The starting design was a nanobody modelled against a bacterial DUF302 domain-containing protein. Its CDR2 lay across the target's helices and C-terminal end, while CDR3 reached along the strand near the N-terminus.

Target sequence: MSYYFAKTLNVPFDQAVEITIAALKQRGFGVLTRIDVKSTLKEKLDVEFRPYVILGACNPRMAHQALQAEDKIGTMLPCNVIVQELDGKSEVAAVDPVASMQAIDNDTLTAIAMKVRDELKATIQSL

Starting nanobody: EVQLVESGGGLVQAGGSLRLSCAASGFTVSSLPMDWYRQAPGKQRVVVASIVIAGLTAYSNSVKGRFTISRDNAKNTVYLQMNSLKPEDTAVYYCAADYSEIYERRPNYYWGQGTQVTVSS

The two are predicted to dock like this:
């Protein structure tokens, strides 16, 4: 498949964000960063954009293991999960870290990335 | 065969309460997202409440704080508790199960037959 797992929800955008954060927390992911793309594009470019947020999700135990295995892996962390409004519905998508880290030749990191992928996929599947 | 059967509709005065039930067969209600939709006369069917597989809930702005979706896995049933009802809540209410695959952008639903709720002033 592609570089992400995605699902469309029949809930308003703000509640989809709340549900996504709660579902991530249930699987051990805290949200460390948040970028509001709509407000940022309005501020920086004076353009209207659809509701769109980028959440930086982190499982601390898995992140620590990844940092021990690959010292530059922070360039790929935290794992992004987005929520956006498309066609009147809310879409949630999480990165597939196995796909995003393909350029890295590190078997220990690959094993960690597969565990993170499975948890992010399960998070999306639980919505 | 998947079936959803709604019940509990009826006539109620404004400010009153009703509890709708959606009995499911052919799947376990905790294995799919479940929604309540409503369709007022001459209008499109719209979602009012949702419960995702993980058990988290969400509501349209028009019903948030007044309606509660829940499920009882032992009875394989989804409920909509409707409090502080208004004449604007008058509609046919439908239970829906979302069997859309991951990556699908179009919803795939199983639908019930609907139950009429009429709120008099």
């Amino acid at each position: 498949m592609s570089y992400y797992f995605a699902k469309t929800l029949n809930v308003p955008f703000d509640q989809a964000v709340e549900i996504t954060i709660a579902a991530l927390k249930q699987r051990g992911f805290g949200v460390l960063t948040r970028i509001d793309v709509k407000s940022t594009l309005k501020e920086k470019l004076d353009v209207e954009f659809r509701p769109y947020v980028i959440l930086g999700a982190c499982n601390p135990r898995m992140a620590h293991q990844a940092l021990q295995a690959e010292d530059k892996i922070g360039t790929m962390l935290p794992c992004n999960v987005i929520v956006q409004e498309l066609d009147g519905k809310s879409e949630v998508a999480a990165v597939d870290p196995v796909a995003s880290m393909q350029a890295i030749d590190n078997d220990t990191l690959t094993a960690i990335a597969m565990k993170v992928r499975d948890e992010l996929k399960a998070t999306i599947q639980s919505l | 065969e998947v079936q959803l059967v709604e019940s509990g509709g009826g006539l109620v005065q404004a400010g009153g309460s009703l509890r709708l039930s959606c009995a499911a067969s052919g799947f376990t209600v905790s294995s799919l997202p479940m929604d309540w939709y409503r369709q007022a006369p001459g209008k499109q069917r719209v979602v009012v409440a949702s419960i995702v597989i993980a058990g988290l809930t969400a509501y349209s702005n028009s019903v948030k704080g007044r309606f509660t979706i829940s499920r009882d896995n032992a009875k394989n049933t989804v409920y909509l508790q409707m409090n502080s009802l208004k004449p604007e809540d008058t509609a046919v209410y439908y239970c829906a199960a979302d069997y859309s695959e991951i990556y699908e952008r179009r919803p795939n639903y199983y639908w019930g037959q609907g139950t009429q709720v009429t709120v008099s002033s």

Numbering runs sequentially along each chain, without an antibody scheme. In CDR2, Val52 touched target Leu127, the backbones of Ile53 and Ala54 hydrogen-bonded to that of target Ser126, and Leu56 rested on a helix. In CDR3, Ile102 and Tyr103 met the target around Phe5, while framework residues Tyr37 and Val47 contacted target Asn10. All structures and binding outcomes here came from computation, not experiment.

## Step 1: I102M

With I102M, predicted binding came out stronger than for the starting design. In CDR3, Ile102 had bridged target Phe5 on the strand and Ile124 on the last helix. Methionine kept Phe5 and traded Ile124 for Lys121 and Gln125, so its longer, unbranched side chain probably reached along that helix more easily. This variant became the working design.

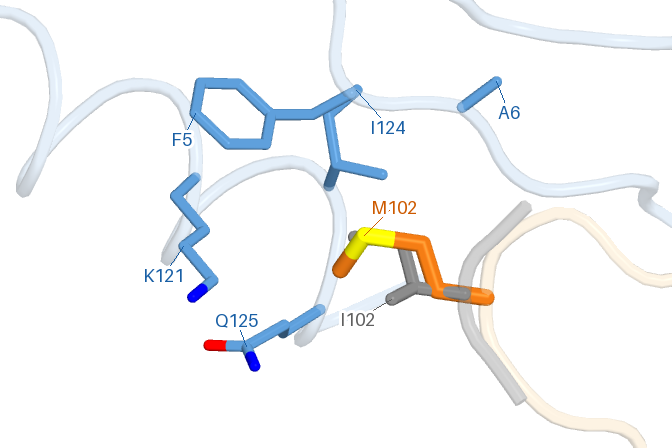
I102M beside target Phe5, Lys121, Ile124 and Gln125, with the old side chain gray, the new one orange and target residues blue. These views use one predicted model apiece and draw its polar contacts as dashes; the text counts only contacts that most of the models share.

## Step 2: L56P

The L56P variant had lower predicted affinity than the working design. Leu56 in CDR2 had covered target Ile19, Ala22 and Ala23, but proline missed Ala23, and binder Ser50 lost a hydrogen bond to the backbone of target Asn10. Neighbouring binder residues gained contacts with target Ile19 and Gln26, apparently too little to offset a shorter side chain and a constrained backbone.

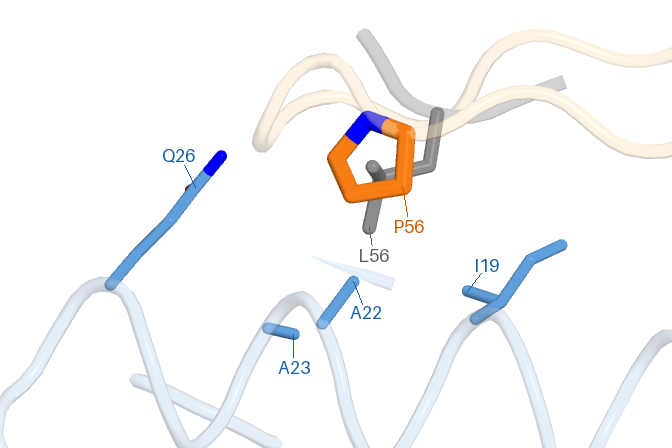
L56P with target Ile19, Ala22, Ala23 and Gln26.

## Step 3: R105N

I'd call R105N a loss for predicted binding. Arg105 in CDR3 had formed a salt bridge with target Glu91, whereas asparagine found no consistent partner. Being short and neutral, it presumably lacked both the reach and the charge to engage that carboxylate.

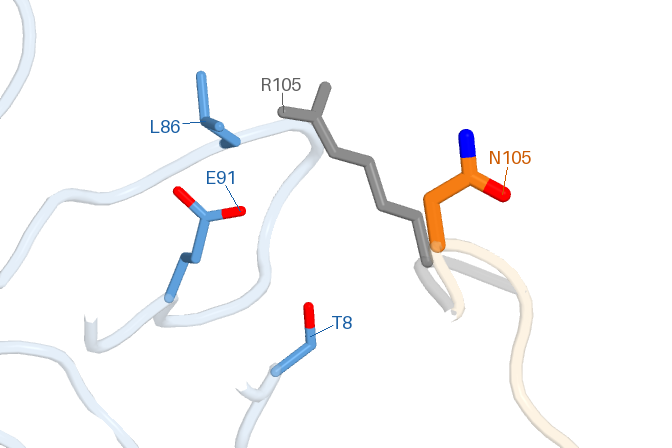
R105N with target Thr8, Leu86 and Glu91.

## Step 4: A54Q

Predicted affinity for the A54Q variant went down. Glutamine preserved this CDR2 position's backbone hydrogen bond and packing with target Ser126, and added contact with Ala23 and hydrogen bonds to Gln26 and Ser126. Those contacts did not explain the decline, though confining a larger, flexible polar group may have cost more than it returned.

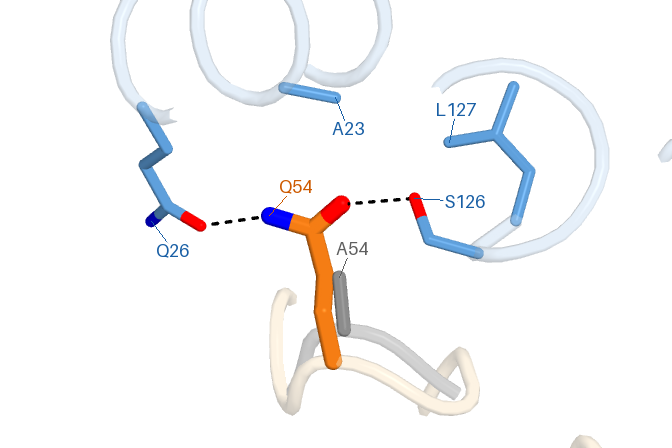
A54Q with target Ala23, Gln26, Ser126 and Leu127.

## Step 5: V52L

When V52L was introduced into the working design, modelled binding declined sharply. Val52 in CDR2 had sat against the target's terminal Leu127, but with leucine the complex could not be placed reliably. Since both residues are hydrophobic, size or shape was the likelier problem.

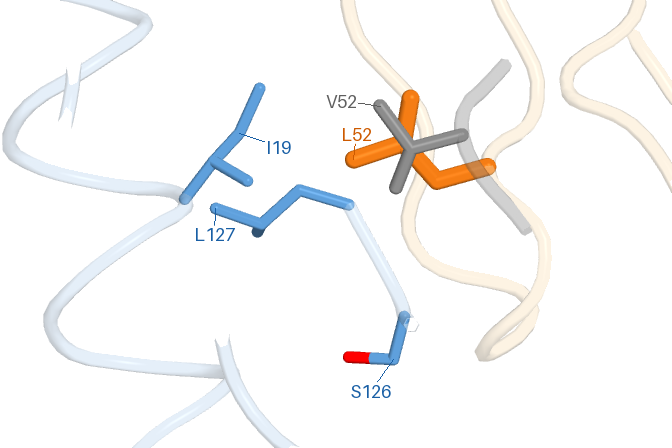
V52L with target Ile19, Ser126 and Leu127.

## Step 6: Y103I

Against this target, Y103I was computed to be strongly unfavorable. Tyr103 in CDR3 had lain against target Tyr4 and Phe5, hydrogen-bonded to the Tyr4 backbone, and paired its own backbone with that of Ala6. Isoleucine merely grazed Ala6. Its branch close to the main chain may have disturbed the loop's approach to the strand.

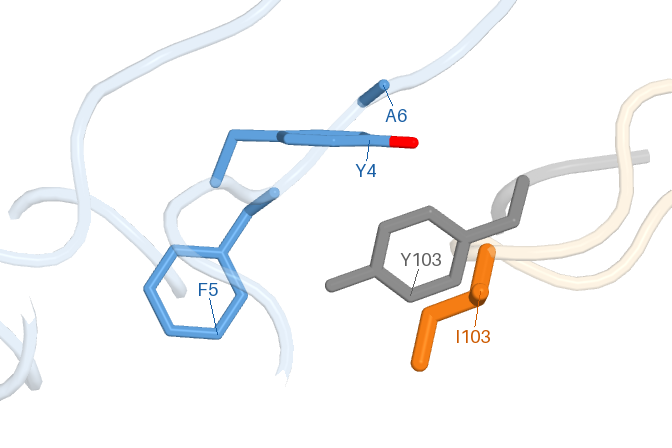
Y103I with target Tyr4, Phe5 and Ala6.

## Step 7: I53Q

With I53Q, predicted binding came out weaker than for the working design. Like isoleucine at this CDR2 position, glutamine touched target Ser126 and kept the backbone hydrogen bond to it. Farther away, binder Val47 lost contact with target Asn10, but the local contacts offered no clear explanation.

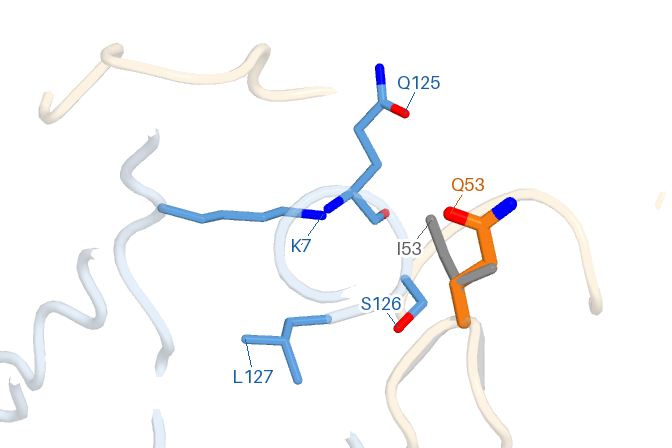
I53Q with target Lys7, Gln125, Ser126 and Leu127.

## Step 8: V52H

The V52H variant fell far below the working design in expected affinity. Where valine had given a defined contact with target Leu127, histidine left no trustworthy bound arrangement. Taken with leucine, this suggested that the site had little room for anything larger than valine, whether polar or hydrophobic.

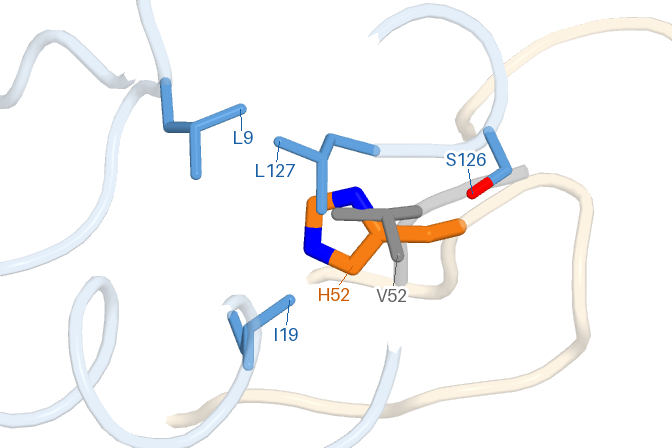
V52H with target Leu9, Ile19, Ser126 and Leu127.

## Step 9: M102H

I'd count M102H as a setback for modelled binding. Met102 had spanned target Phe5, Lys121 and Gln125, while histidine reached only Gln125. Binder Tyr103 also lost its backbone hydrogen bond to target Ala6, although binder Arg105 gained a salt bridge to target Asp87. A rigid, polar ring seemed less suited than methionine to the space between strand and helix.

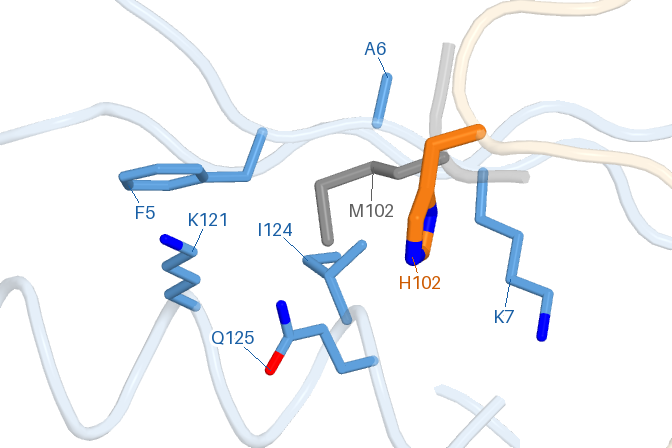
M102H with target Phe5, Ala6, Lys121, Ile124 and Gln125.

## Step 10: Y103L

Predicted affinity for the Y103L variant dropped. Leucine retained the contacts with target Tyr4 and Phe5 and the backbone pairing with Ala6, but lost tyrosine's hydrogen bond to the Tyr4 backbone. Staying paired with the strand may be why it suffered less than isoleucine.

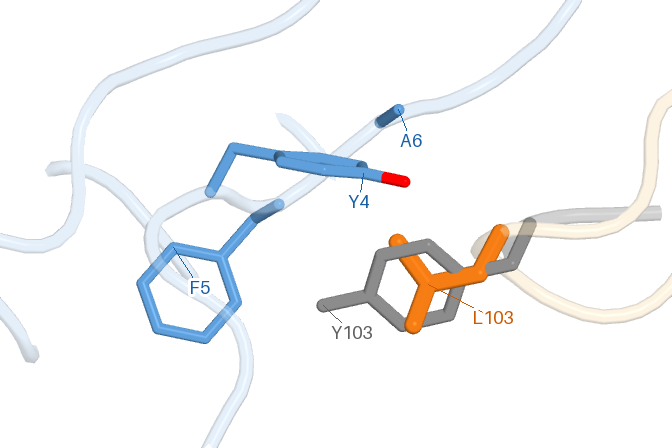
Y103L with target Tyr4, Phe5 and Ala6.

## Step 11: I53P

When I53P went into the working design, computed binding fell steeply. Proline touched target Ser126 and Leu127, but the backbone hydrogen bond to Ser126 disappeared, as did binder Val47's contact with target Asn10. Proline has no amide hydrogen to donate and restricts the backbone, which plausibly made it more damaging than glutamine here.

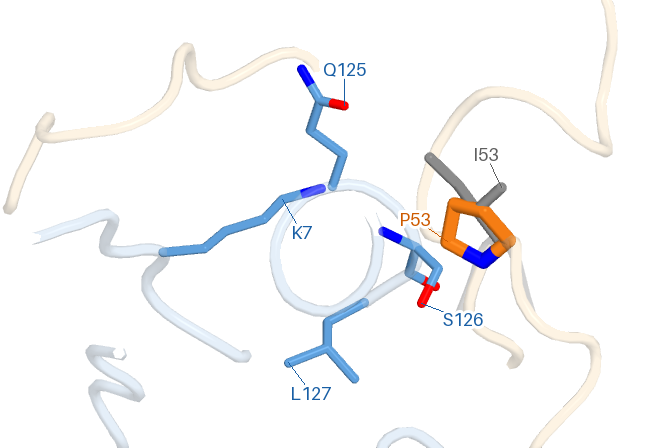
I53P with target Lys7, Gln125, Ser126 and Leu127.

## Step 12: A54Y

For binding this target, A54Y was predicted to be highly unfavorable. Alanine had held CDR2 close to target Ser126, backbone to backbone, whereas the tyrosine variant had no dependable placement. Crowding by the ring was a reasonable guess, though there were no reliable contacts to confirm it.

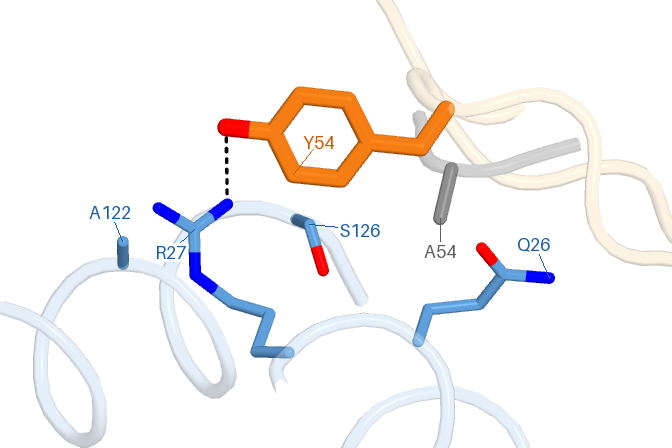
A54Y with target Gln26, Arg27, Ala122 and Ser126.

## Step 13: Y103G

With Y103G, predicted binding came out about equal to that of the working design, which kept its tyrosine. Glycine gave up the contacts with target Tyr4 and Phe5 yet preserved the backbone hydrogen bond to Ala6. That suggested the backbone pairing mattered more than the ring. It also meant that a missing Tyr4 hydrogen bond could hardly explain leucine's decline alone; an ill-fitting side chain may have been worse than none.

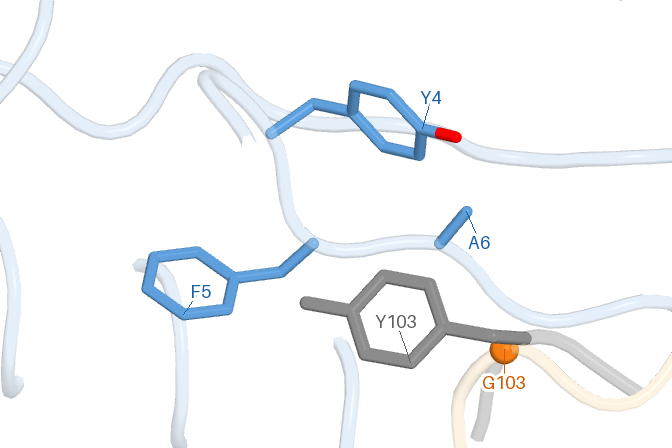
Y103G with target Tyr4, Phe5 and Ala6.

## Step 14: A54F

The A54F variant showed much lower computed affinity than the working design. Alanine's close fit at target Ser126 again gave way to a complex too uncertain to interpret. Phenylalanine lacks tyrosine's hydroxyl, so bulk was the likely common cause, consistent with the milder penalty for flexible glutamine.

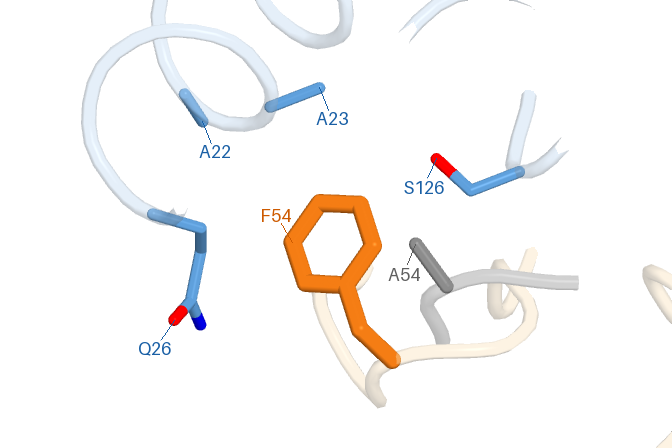
A54F with target Ala22, Ala23, Gln26 and Ser126.

## Step 15: L56M

I'd call L56M a big winner for predicted binding. Methionine covered the same target residues as leucine, namely Ile19, Ala22 and Ala23, while binder Val52 gained contact with Ile19. So small a change did not fully explain the size of the gain, but the flexible chain may have let CDR2 settle more snugly on this hydrophobic helix face. L56M joined I102M in the working design.

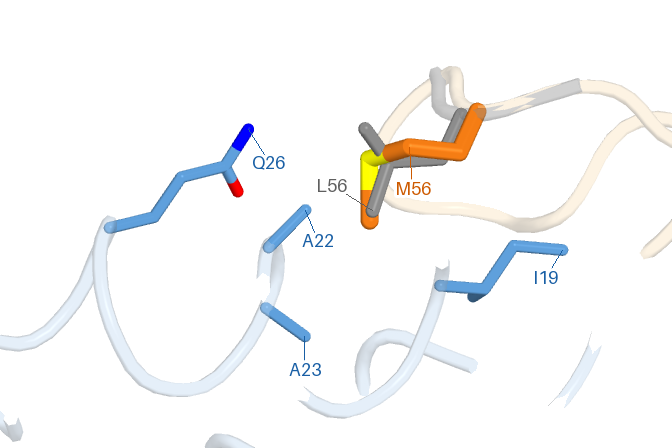
L56M with target Ile19, Ala22, Ala23 and Gln26.

## Step 16: P107L

Predicted affinity for the P107L variant went up. Pro107 in CDR3 had only brushed target Lys89, whereas leucine lay against Thr8, Asn10 and Lys89. Binder Met102 also picked up target Ala6, though binder Tyr109 lost its hydrogen bond to target Asn10. Leucine probably helped by covering the carbon portions of these polar residues, and removing proline may have relaxed the loop. The mutation was kept.

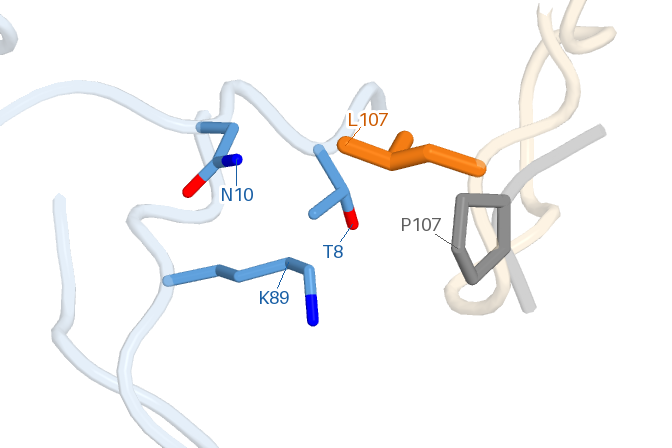
P107L with target Thr8, Asn10 and Lys89.

## The final design and what the target wants

The best design carried L56M+I102M+P107L and was predicted to bind far better than the start, with a confidently modelled interface.

Final nanobody: EVQLVESGGGLVQAGGSLRLSCAASGFTVSSLPMDWYRQAPGKQRVVVASIVIAGMTAYSNSVKGRFTISRDNAKNTVYLQMNSLKPEDTAVYYCAADYSEMYERRLNYYWGQGTQVTVSS

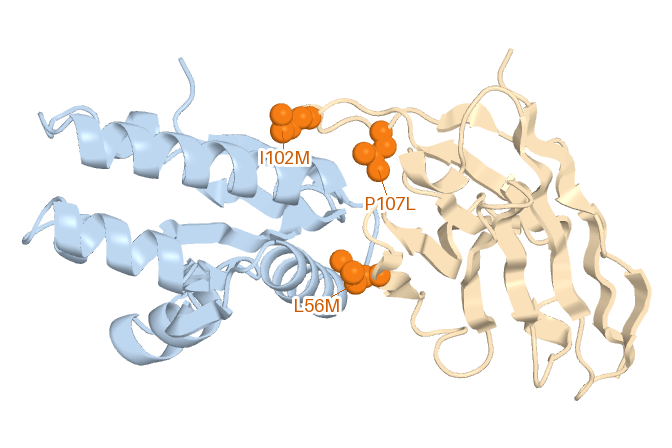
The whole final complex, with the target pale blue, the binder pale orange and the side chains changed by L56M+I102M+P107L as orange spheres.

The predictions favored a close CDR2 fit at the target's C-terminus: compact Val52 against target Ile19 and Leu127, with Ile53 and small Ala54 hydrogen-bonding through their backbones to target Ser126. They favored flexible hydrophobic side chains on the helices, with binder Met56 over target Ile19, Ala22 and Ala23, and binder Met102 between target Phe5 and the last helix.

Along the strands, they preferred Arg105 opposite target Glu91, Leu107 across target Thr8, Asn10 and Lys89, and backbone pairing from position 103 to target Ala6, for which tyrosine and glycine served about equally. The binder changes to avoid, by these predictions, were larger residues at 52 or 54, proline at 53 or 56, glutamine at 53, histidine at 102, loss of the charge at 105, and isoleucine or leucine at 103.